Client: What is the target?

Consultant: A plant protein containing a prenyltransferase alpha-alpha toroid domain. The site combines helical surface with neighbouring loops.

Client: Here is the target sequence: MPHLATTYAAVNSLITLGGQAALSSINRDKVYAFLQRMKDPSGCFRMHEKGELDVRACYTAISVASILNILDYQLVENVGNYIISCQTYEGGIAGEPGSEAHGGYTFCGLATMILINEAHRLDLPAVIVTLNSNRLVVL

And the starting nanobody: EVQLVESGGGLVQAGGSLRLSCVASGIDISDHNMAWYRQPPGNERDWVATIIGDSTYYADSVKGRFTVSRDNAKNTLYLQMNSLEPEDTATYYCWDNKNRIWGQGTLVTVSS

Modelled complex:
């Protein structure tokens, strides 16, 4: 079963082992087609066919597309809006709208917004306070 | 100077409809992440709906019954509530995520 987590792990392993030469072995058209199948009209992604929508799947999909230089308007469509809809009034980011925010989701949501160049749309001070409270980073 | 004011709440029979309004003053909300929350008696605030640009998102409990919308010319956020149930009884609040401000709330009571 194709899965975003294993695709992400394979891409990252190839970067670690050999950079550009290793990445050229990946069939980017097949990866792109897979990412499109995982994409939901809401802007989110699934980890696999029939999977739940999850902010972590958004990060995984957008990261793979960015690394492979296949990120485009179709893949990015509504991703920013979905991530923003997951930000709670306390400031953190949940895995889906209305759910409780957690540090892992907050990190994935922020990273996704940075990769698509939409981080300015978040309440960044509130995100930073949430990350510090969850002991992720202290500067 | 900056505020959100909700209106349109009241007493309604189960199965009925209400439209809530949230008028913003001192800020322009046309491109903001705006949301409706509700606080049932004796409980915490629960998320109801969010509007971001043209995208809308709903809690499962209200999906298909409630519609969030925005009129930029009036600087107003709306919540159309249809097929109301007693469990919808709550104080409804407007939230502007960008400025982190709440309205004062409007009470909706749904009788069986």
């Amino acid at each position: 079963m194709p899965h975003l987590a294993t695709t992400y792990a394979a891409v990252n392993s190839l970067i670690t082992l050999g950079g550009q030469a290793a990445l050229s072995s990946i069939n980017r058209d097949k990866v792109y087609a897979f990412l499109q199948r995982m994409k939901d009209p809401s802007g989110c992604f699934r980890m696999h066919e029939k999977g739940e929508l999850d902010v972590r799947a958004c990060y995984t999909a957008i990261s793979v597309a960015s690394i492979l230089n296949i990120l485009d308007y179709q893949l990015v469509e509504n991703v920013g809006n979905y991530i923003i809809s997951c930000q709670t009034y306390e400031g953190g980011i949940a895995g889906e709208p209305g759910s409780e925010a957690h540090g892992g989701y907050t990190f994935c949501g922020l990273a996704t917004m940075i990769l698509i160049n939409e981080a300015h749309r978040l309440d960044l001070p509130a995100v930073i306070v949430t990350l510090n409270s969850n002991r992720l980073v202290v500067l | 100077e900056v505020q959100l004011v909700e209106s349109g709440g009241g007493l309604v029979q189960a199965g009925g409809s209400l439209r809530l309004s949230c008028v913003a003053s001192g800020i322009d909300i046309s491109d903001h992440n705006m949301a409706w929350y509700r606080q049932p008696p004796g409980n915490e605030r629960d998320w109801v709906a969010t509007i971001i640009g043209d995208s809308t998102y709903y809690a499962d409990s209200v999906k298909g019954r409630f519609t969030v919308s925005r009129d930029n010319a009036k600087n107003t956020l709306y919540l159309q509530m249809n097929s109301l149930e007693p469990e919808d009884t709550a104080t409804y609040y407007c939230w502007d995520n960008k400025n982190r401000i709440w309205g004062q709330g409007t009470l909706v009571t749904v009788s069986s």

Consultant: Numbering is sequential along each chain, with no antibody scheme. All structures and outcomes here are computed, and only experiments could confirm them.

Client: How is binding affected by leucine in place of the binder's Ile52, isoleucine in place of Ser55 and threonine in place of Asn97?

Consultant: Very negatively, by prediction. In CDR2, Ile52 rests against target Asn81, Ile84 and Ser85, and Ser55 hydrogen-bonds to Asn81, which an isoleucine side chain cannot do. Asn97, in CDR3, only grazes the target. The variant has no reliable placement, and no single mutation can be blamed.

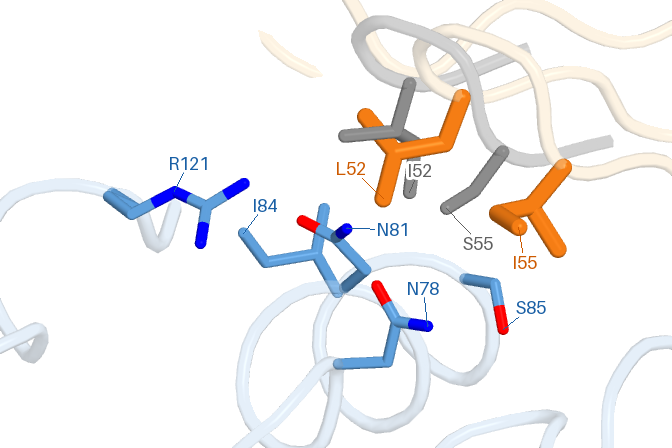
Leucine at binder position 52 and isoleucine at 55 near target Asn81, Ile84 and Ser85, with old side chains gray, new ones orange and target residues blue. Each close-up shows one of several predicted models, with close polar atoms joined by dashes; some don't hold up in repeat predictions, and the text doesn't count them.

Client: Would lysine in place of Ser55 make a stronger or weaker candidate?

Consultant: Much weaker, the predictions suggest. Serine's short hydroxyl-bearing side chain reaches target Asn81, and a long, charged one may not fit there, though the modelled complex is too uncertain to tell.

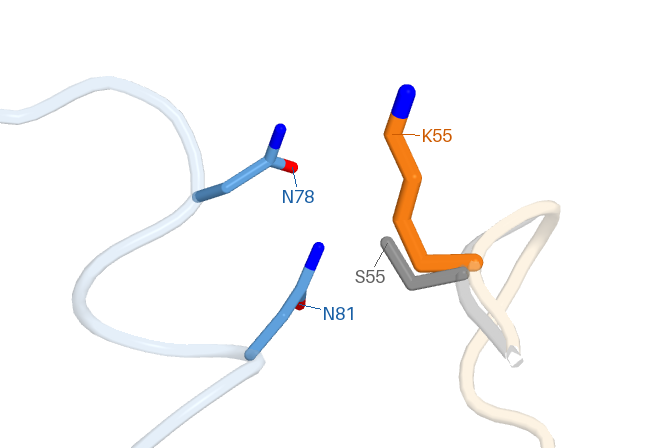
Lysine at binder position 55, near target Asn78 and Asn81.

Client: Can you tell me how binding shifts with tyrosine in place of Arg100?

Consultant: Predicted binding shifts sharply downward. This CDR3 arginine hydrogen-bonds to the target's Tyr89 backbone and forms a salt bridge with Asp123. Tyrosine has a rigid ring and no charge, and no convincing arrangement emerges.

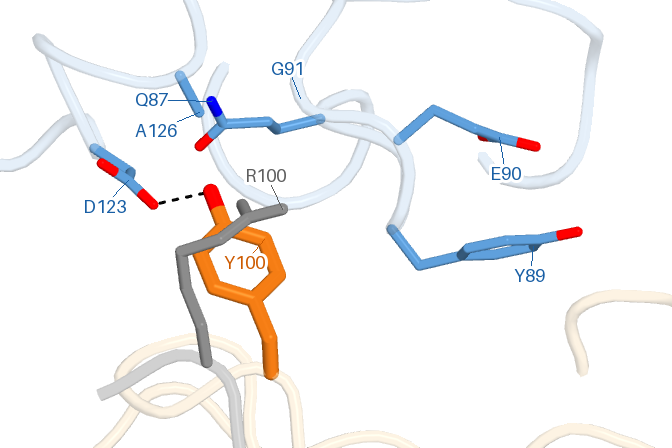
Tyrosine at binder position 100, near target Tyr89 and Asp123.

Client: How does histidine in place of Tyr57 affect binding?

Consultant: Negatively, as computed. Tyr57, in CDR2, hydrogen-bonds to the backbone of target Ser42 and Tyr82 and lies against Asn81, Tyr82 and Ser85. Histidine is probably too short to do the same, but its contacts are unresolved.

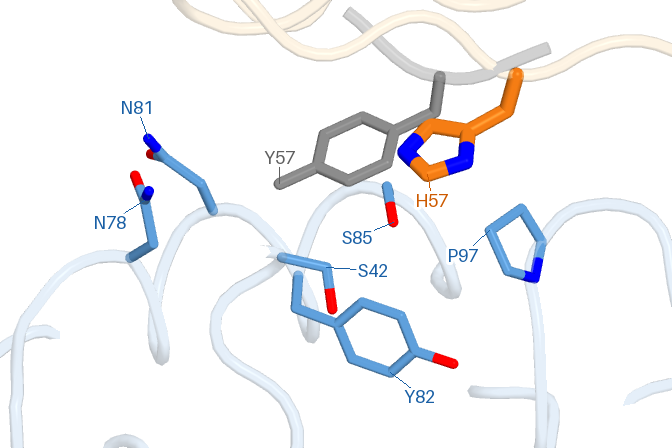
Histidine at binder position 57, near target Ser42, Tyr82 and Ser85.

Client: Is the candidate stronger or weaker with arginine in place of Ser55?

Consultant: Weaker, it seems from the prediction, with no dependable binding position. As with lysine, I infer that a long, positive side chain suits the spot beside target Asn81 poorly.

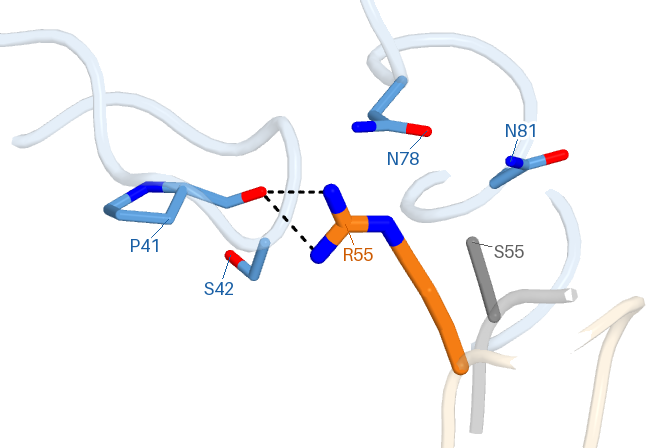
Arginine at binder position 55, near target Asn78 and Asn81.

Client: How does binding shift, if at all, with valine in place of Ile52?

Consultant: It shifts far upward in the prediction, making this the best design so far. Valine keeps the contacts with target Asn81, Ile84 and Ser85 and adds a backbone hydrogen bond to Asn81, while binder Thr50 now meets Ser85. Having one carbon fewer may let CDR2 settle closer.

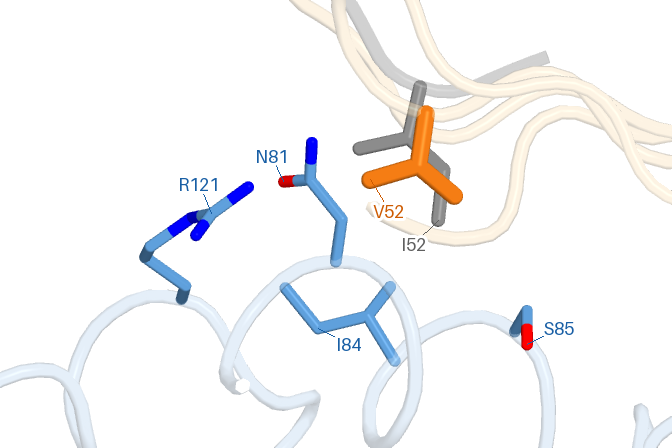
Valine at binder position 52, near target Asn81, Ile84 and Ser85.

Client: Keeping Val52, how is binding affected by tyrosine in place of Thr50, proline in place of Ser55 and threonine in place of Asn97?

Consultant: Very negatively, by the computed estimate, and the binder finds no clear seat. Tyrosine could crowd target Ser85, and proline lacks the hydroxyl serine offers Asn81, but the three effects cannot be separated.

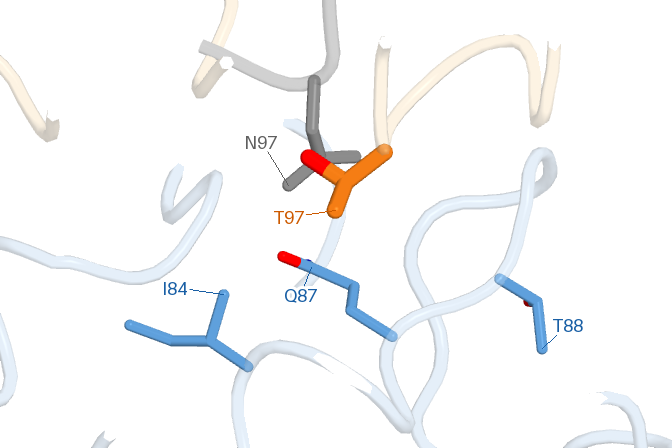
Threonine at binder position 97, near target Ile84, Gln87 and Thr88.

Client: Would glycine in place of Asn33 be stronger or weaker?

Consultant: Stronger, as predicted, so it joins Val52 in the best design so far. This CDR1 position goes from resting on target Ile84 to hardly touching it. Meanwhile binder Lys98 gains hydrogen bonds to the backbone of target His120 and Leu122, and Arg100 reaches Ala126. Removing the side chain perhaps lets CDR3 fit better.

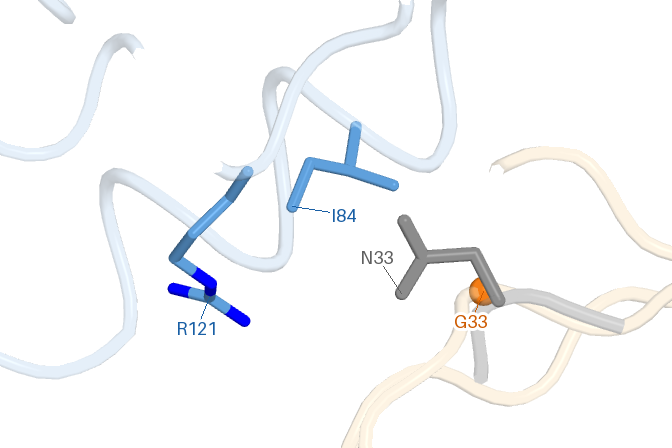
Glycine at binder position 33, near target Ile84 and Arg121.

Client: How does binding shift with glutamine in place of Trp95, leucine in place of Asn97 and glutamine in place of Arg100?

Consultant: Steeply downward, as modelled. The mutations remove a large ring lying against target Tyr89, the amide that by now hydrogen-bonds to Gln87, and the charge paired with Asp123. Any of these could matter, and the new contacts are uncertain.

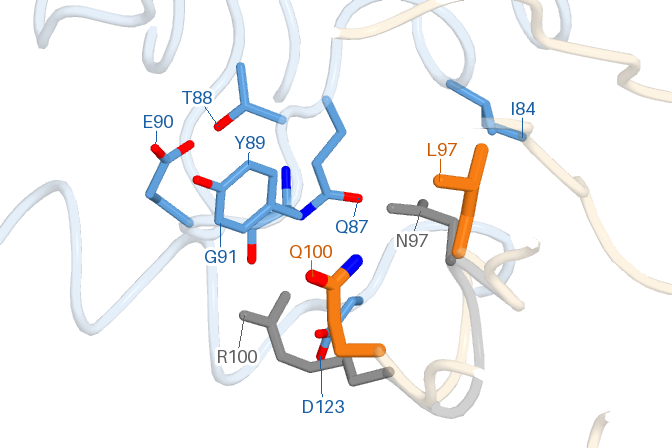
Leucine at binder position 97 and glutamine at 100, overlaid on the earlier design's pose near target Gln87, Tyr89 and Asp123.

Client: With Val52 and Gly33 present, how does tyrosine in place of Arg100 affect binding?

Consultant: Very negatively again, the predictions say. Tyrosine hydrogen-bonds to target Gln87 and touches Tyr89, Gly91, Asp123 and Ala126, but loses the salt bridge and the bond to the Tyr89 backbone. The new contacts apparently cannot compensate.

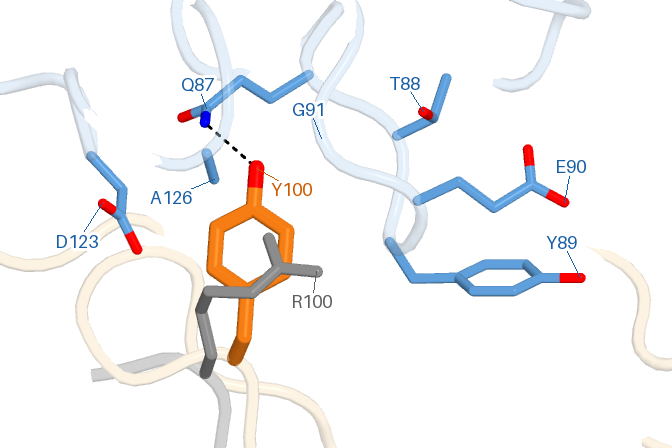
Tyrosine at binder position 100, near target Gln87, Tyr89, Asp123 and Ala126.

Client: Is arginine in place of Lys98 stronger or weaker?

Consultant: Neither; predicted binding is about equivalent, so lysine stays. Arginine keeps the positive charge and the bond to the target's His120 backbone. It loses the bond to Leu122, seemingly at little cost.

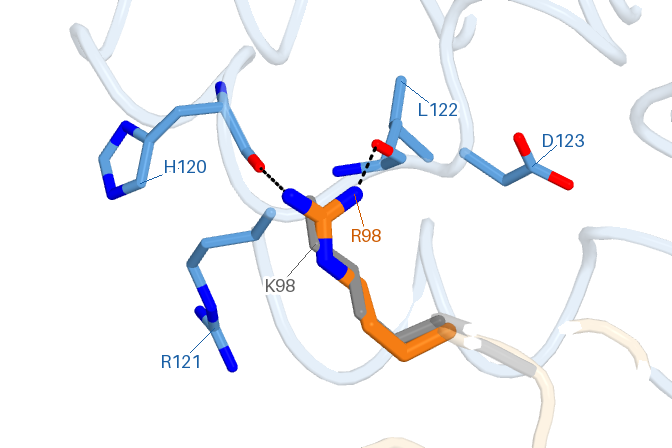
Arginine at binder position 98, near target His120 and Leu122.

Client: How does binding shift with glutamine in place of Asn97, arginine in place of Lys98 and asparagine in place of Arg100?

Consultant: Upward, by prediction, and all three enter the best design so far. The longer Gln97 keeps the bond to target Gln87 while touching Ile84 and bonding to the Arg121 backbone. Arg98 holds the His120 backbone and leans on Arg121. Asn100 gives up the salt bridge but retains the Tyr89 backbone bond, which may be the more important one. Binder Ser55 also gains a bond to target Asn78. The credit belongs to the combination.

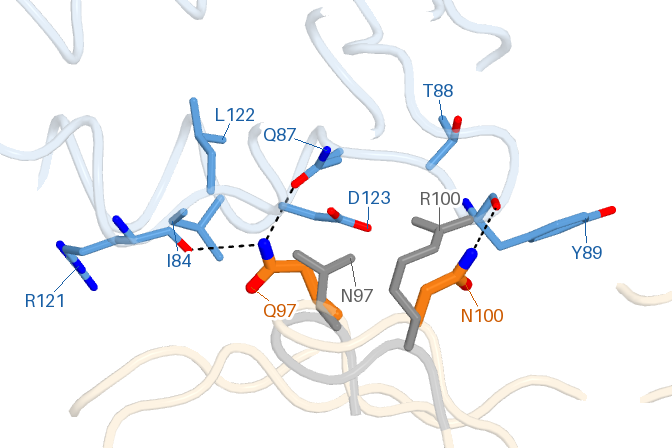
Glutamine at binder position 97 and asparagine at 100, near target Gln87, Tyr89 and Arg121.

Client: How is binding affected by histidine in place of Gly33, isoleucine in place of Val52 and asparagine in place of Gln97?

Consultant: Very negatively, as computed, with no trustworthy docking. Bulk returns at two positions facing target Ile84, and the shorter amide may miss Arg121. That fits earlier variants without singling out a cause.

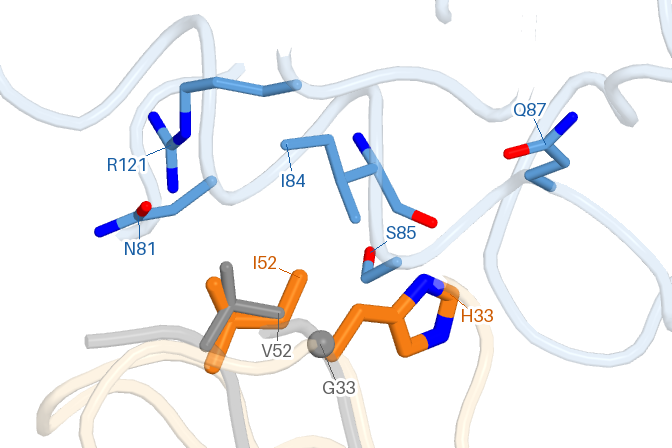
Histidine at binder position 33 and isoleucine at 52, near target Asn81, Ile84 and Ser85.

Client: Would alanine in place of Ser55, asparagine in place of Tyr57 and leucine in place of Trp95 be stronger or weaker?

Consultant: Far weaker, the modelling suggests. Gone are the hydroxyl bonding to target Asn78 and Asn81, the ring against Tyr82, Ser85 and Pro97, and the ring against Thr88 and Tyr89. The resulting complex is too uncertain to apportion the loss.

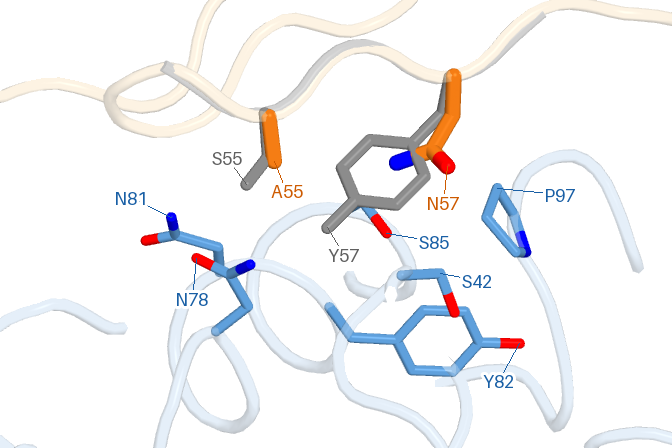
Alanine at binder position 55 and asparagine at 57, overlaid on the earlier design's pose near target Asn78, Asn81 and Tyr82.

Client: How does binding shift with proline in place of Gln97?

Consultant: Strongly downward, by prediction, leaving no well-defined complex. Proline cannot reproduce glutamine's bonds to target Gln87 and Arg121, and may also distort CDR3.

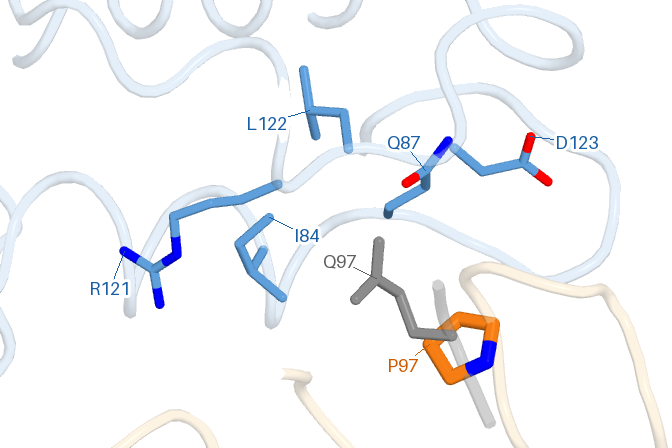
Proline at binder position 97, overlaid on the earlier design's pose near target Ile84, Gln87 and Arg121.

Client: Which design is best overall?

Consultant: The one carrying Gly33, Val52, Gln97, Arg98 and Asn100. It is predicted to bind far better than the start, with a confidently modelled interface: EVQLVESGGGLVQAGGSLRLSCVASGIDISDHGMAWYRQPPGNERDWVATIVGDSTYYADSVKGRFTVSRDNAKNTLYLQMNSLEPEDTATYYCWDQRNNIWGQGTLVTVSS

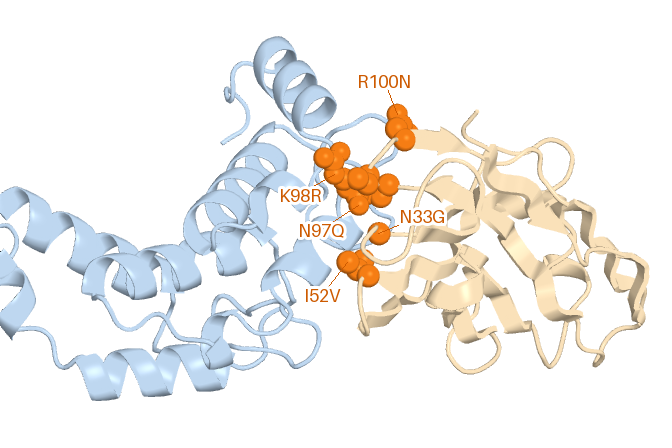
The final complex, with the target pale blue, the binder pale orange and side chains that differ from the start as orange spheres.

Client: What does this target want from a binder?

Consultant: The predictions favor compact residues facing target Asn81, Ile84 and Ser85: glycine at binder position 33, valine at 52 and serine at 55, with Tyr57 reaching the Ser42 and Tyr82 backbone. Binder Tyr37, Trp95 and Trp102 supply aromatic contact with target Tyr89, and Trp47 covers target Pro97 and Gly98, though none of these four is tested alone. In CDR3, the predictions favor hydrogen-bonding side chains at 97, 98 and 100 that reach target Gln87 and the backbone of Arg121, His120 and Tyr89. They disfavor long, positive residues at binder position 55, histidine at 57, proline at 97 and tyrosine at 100.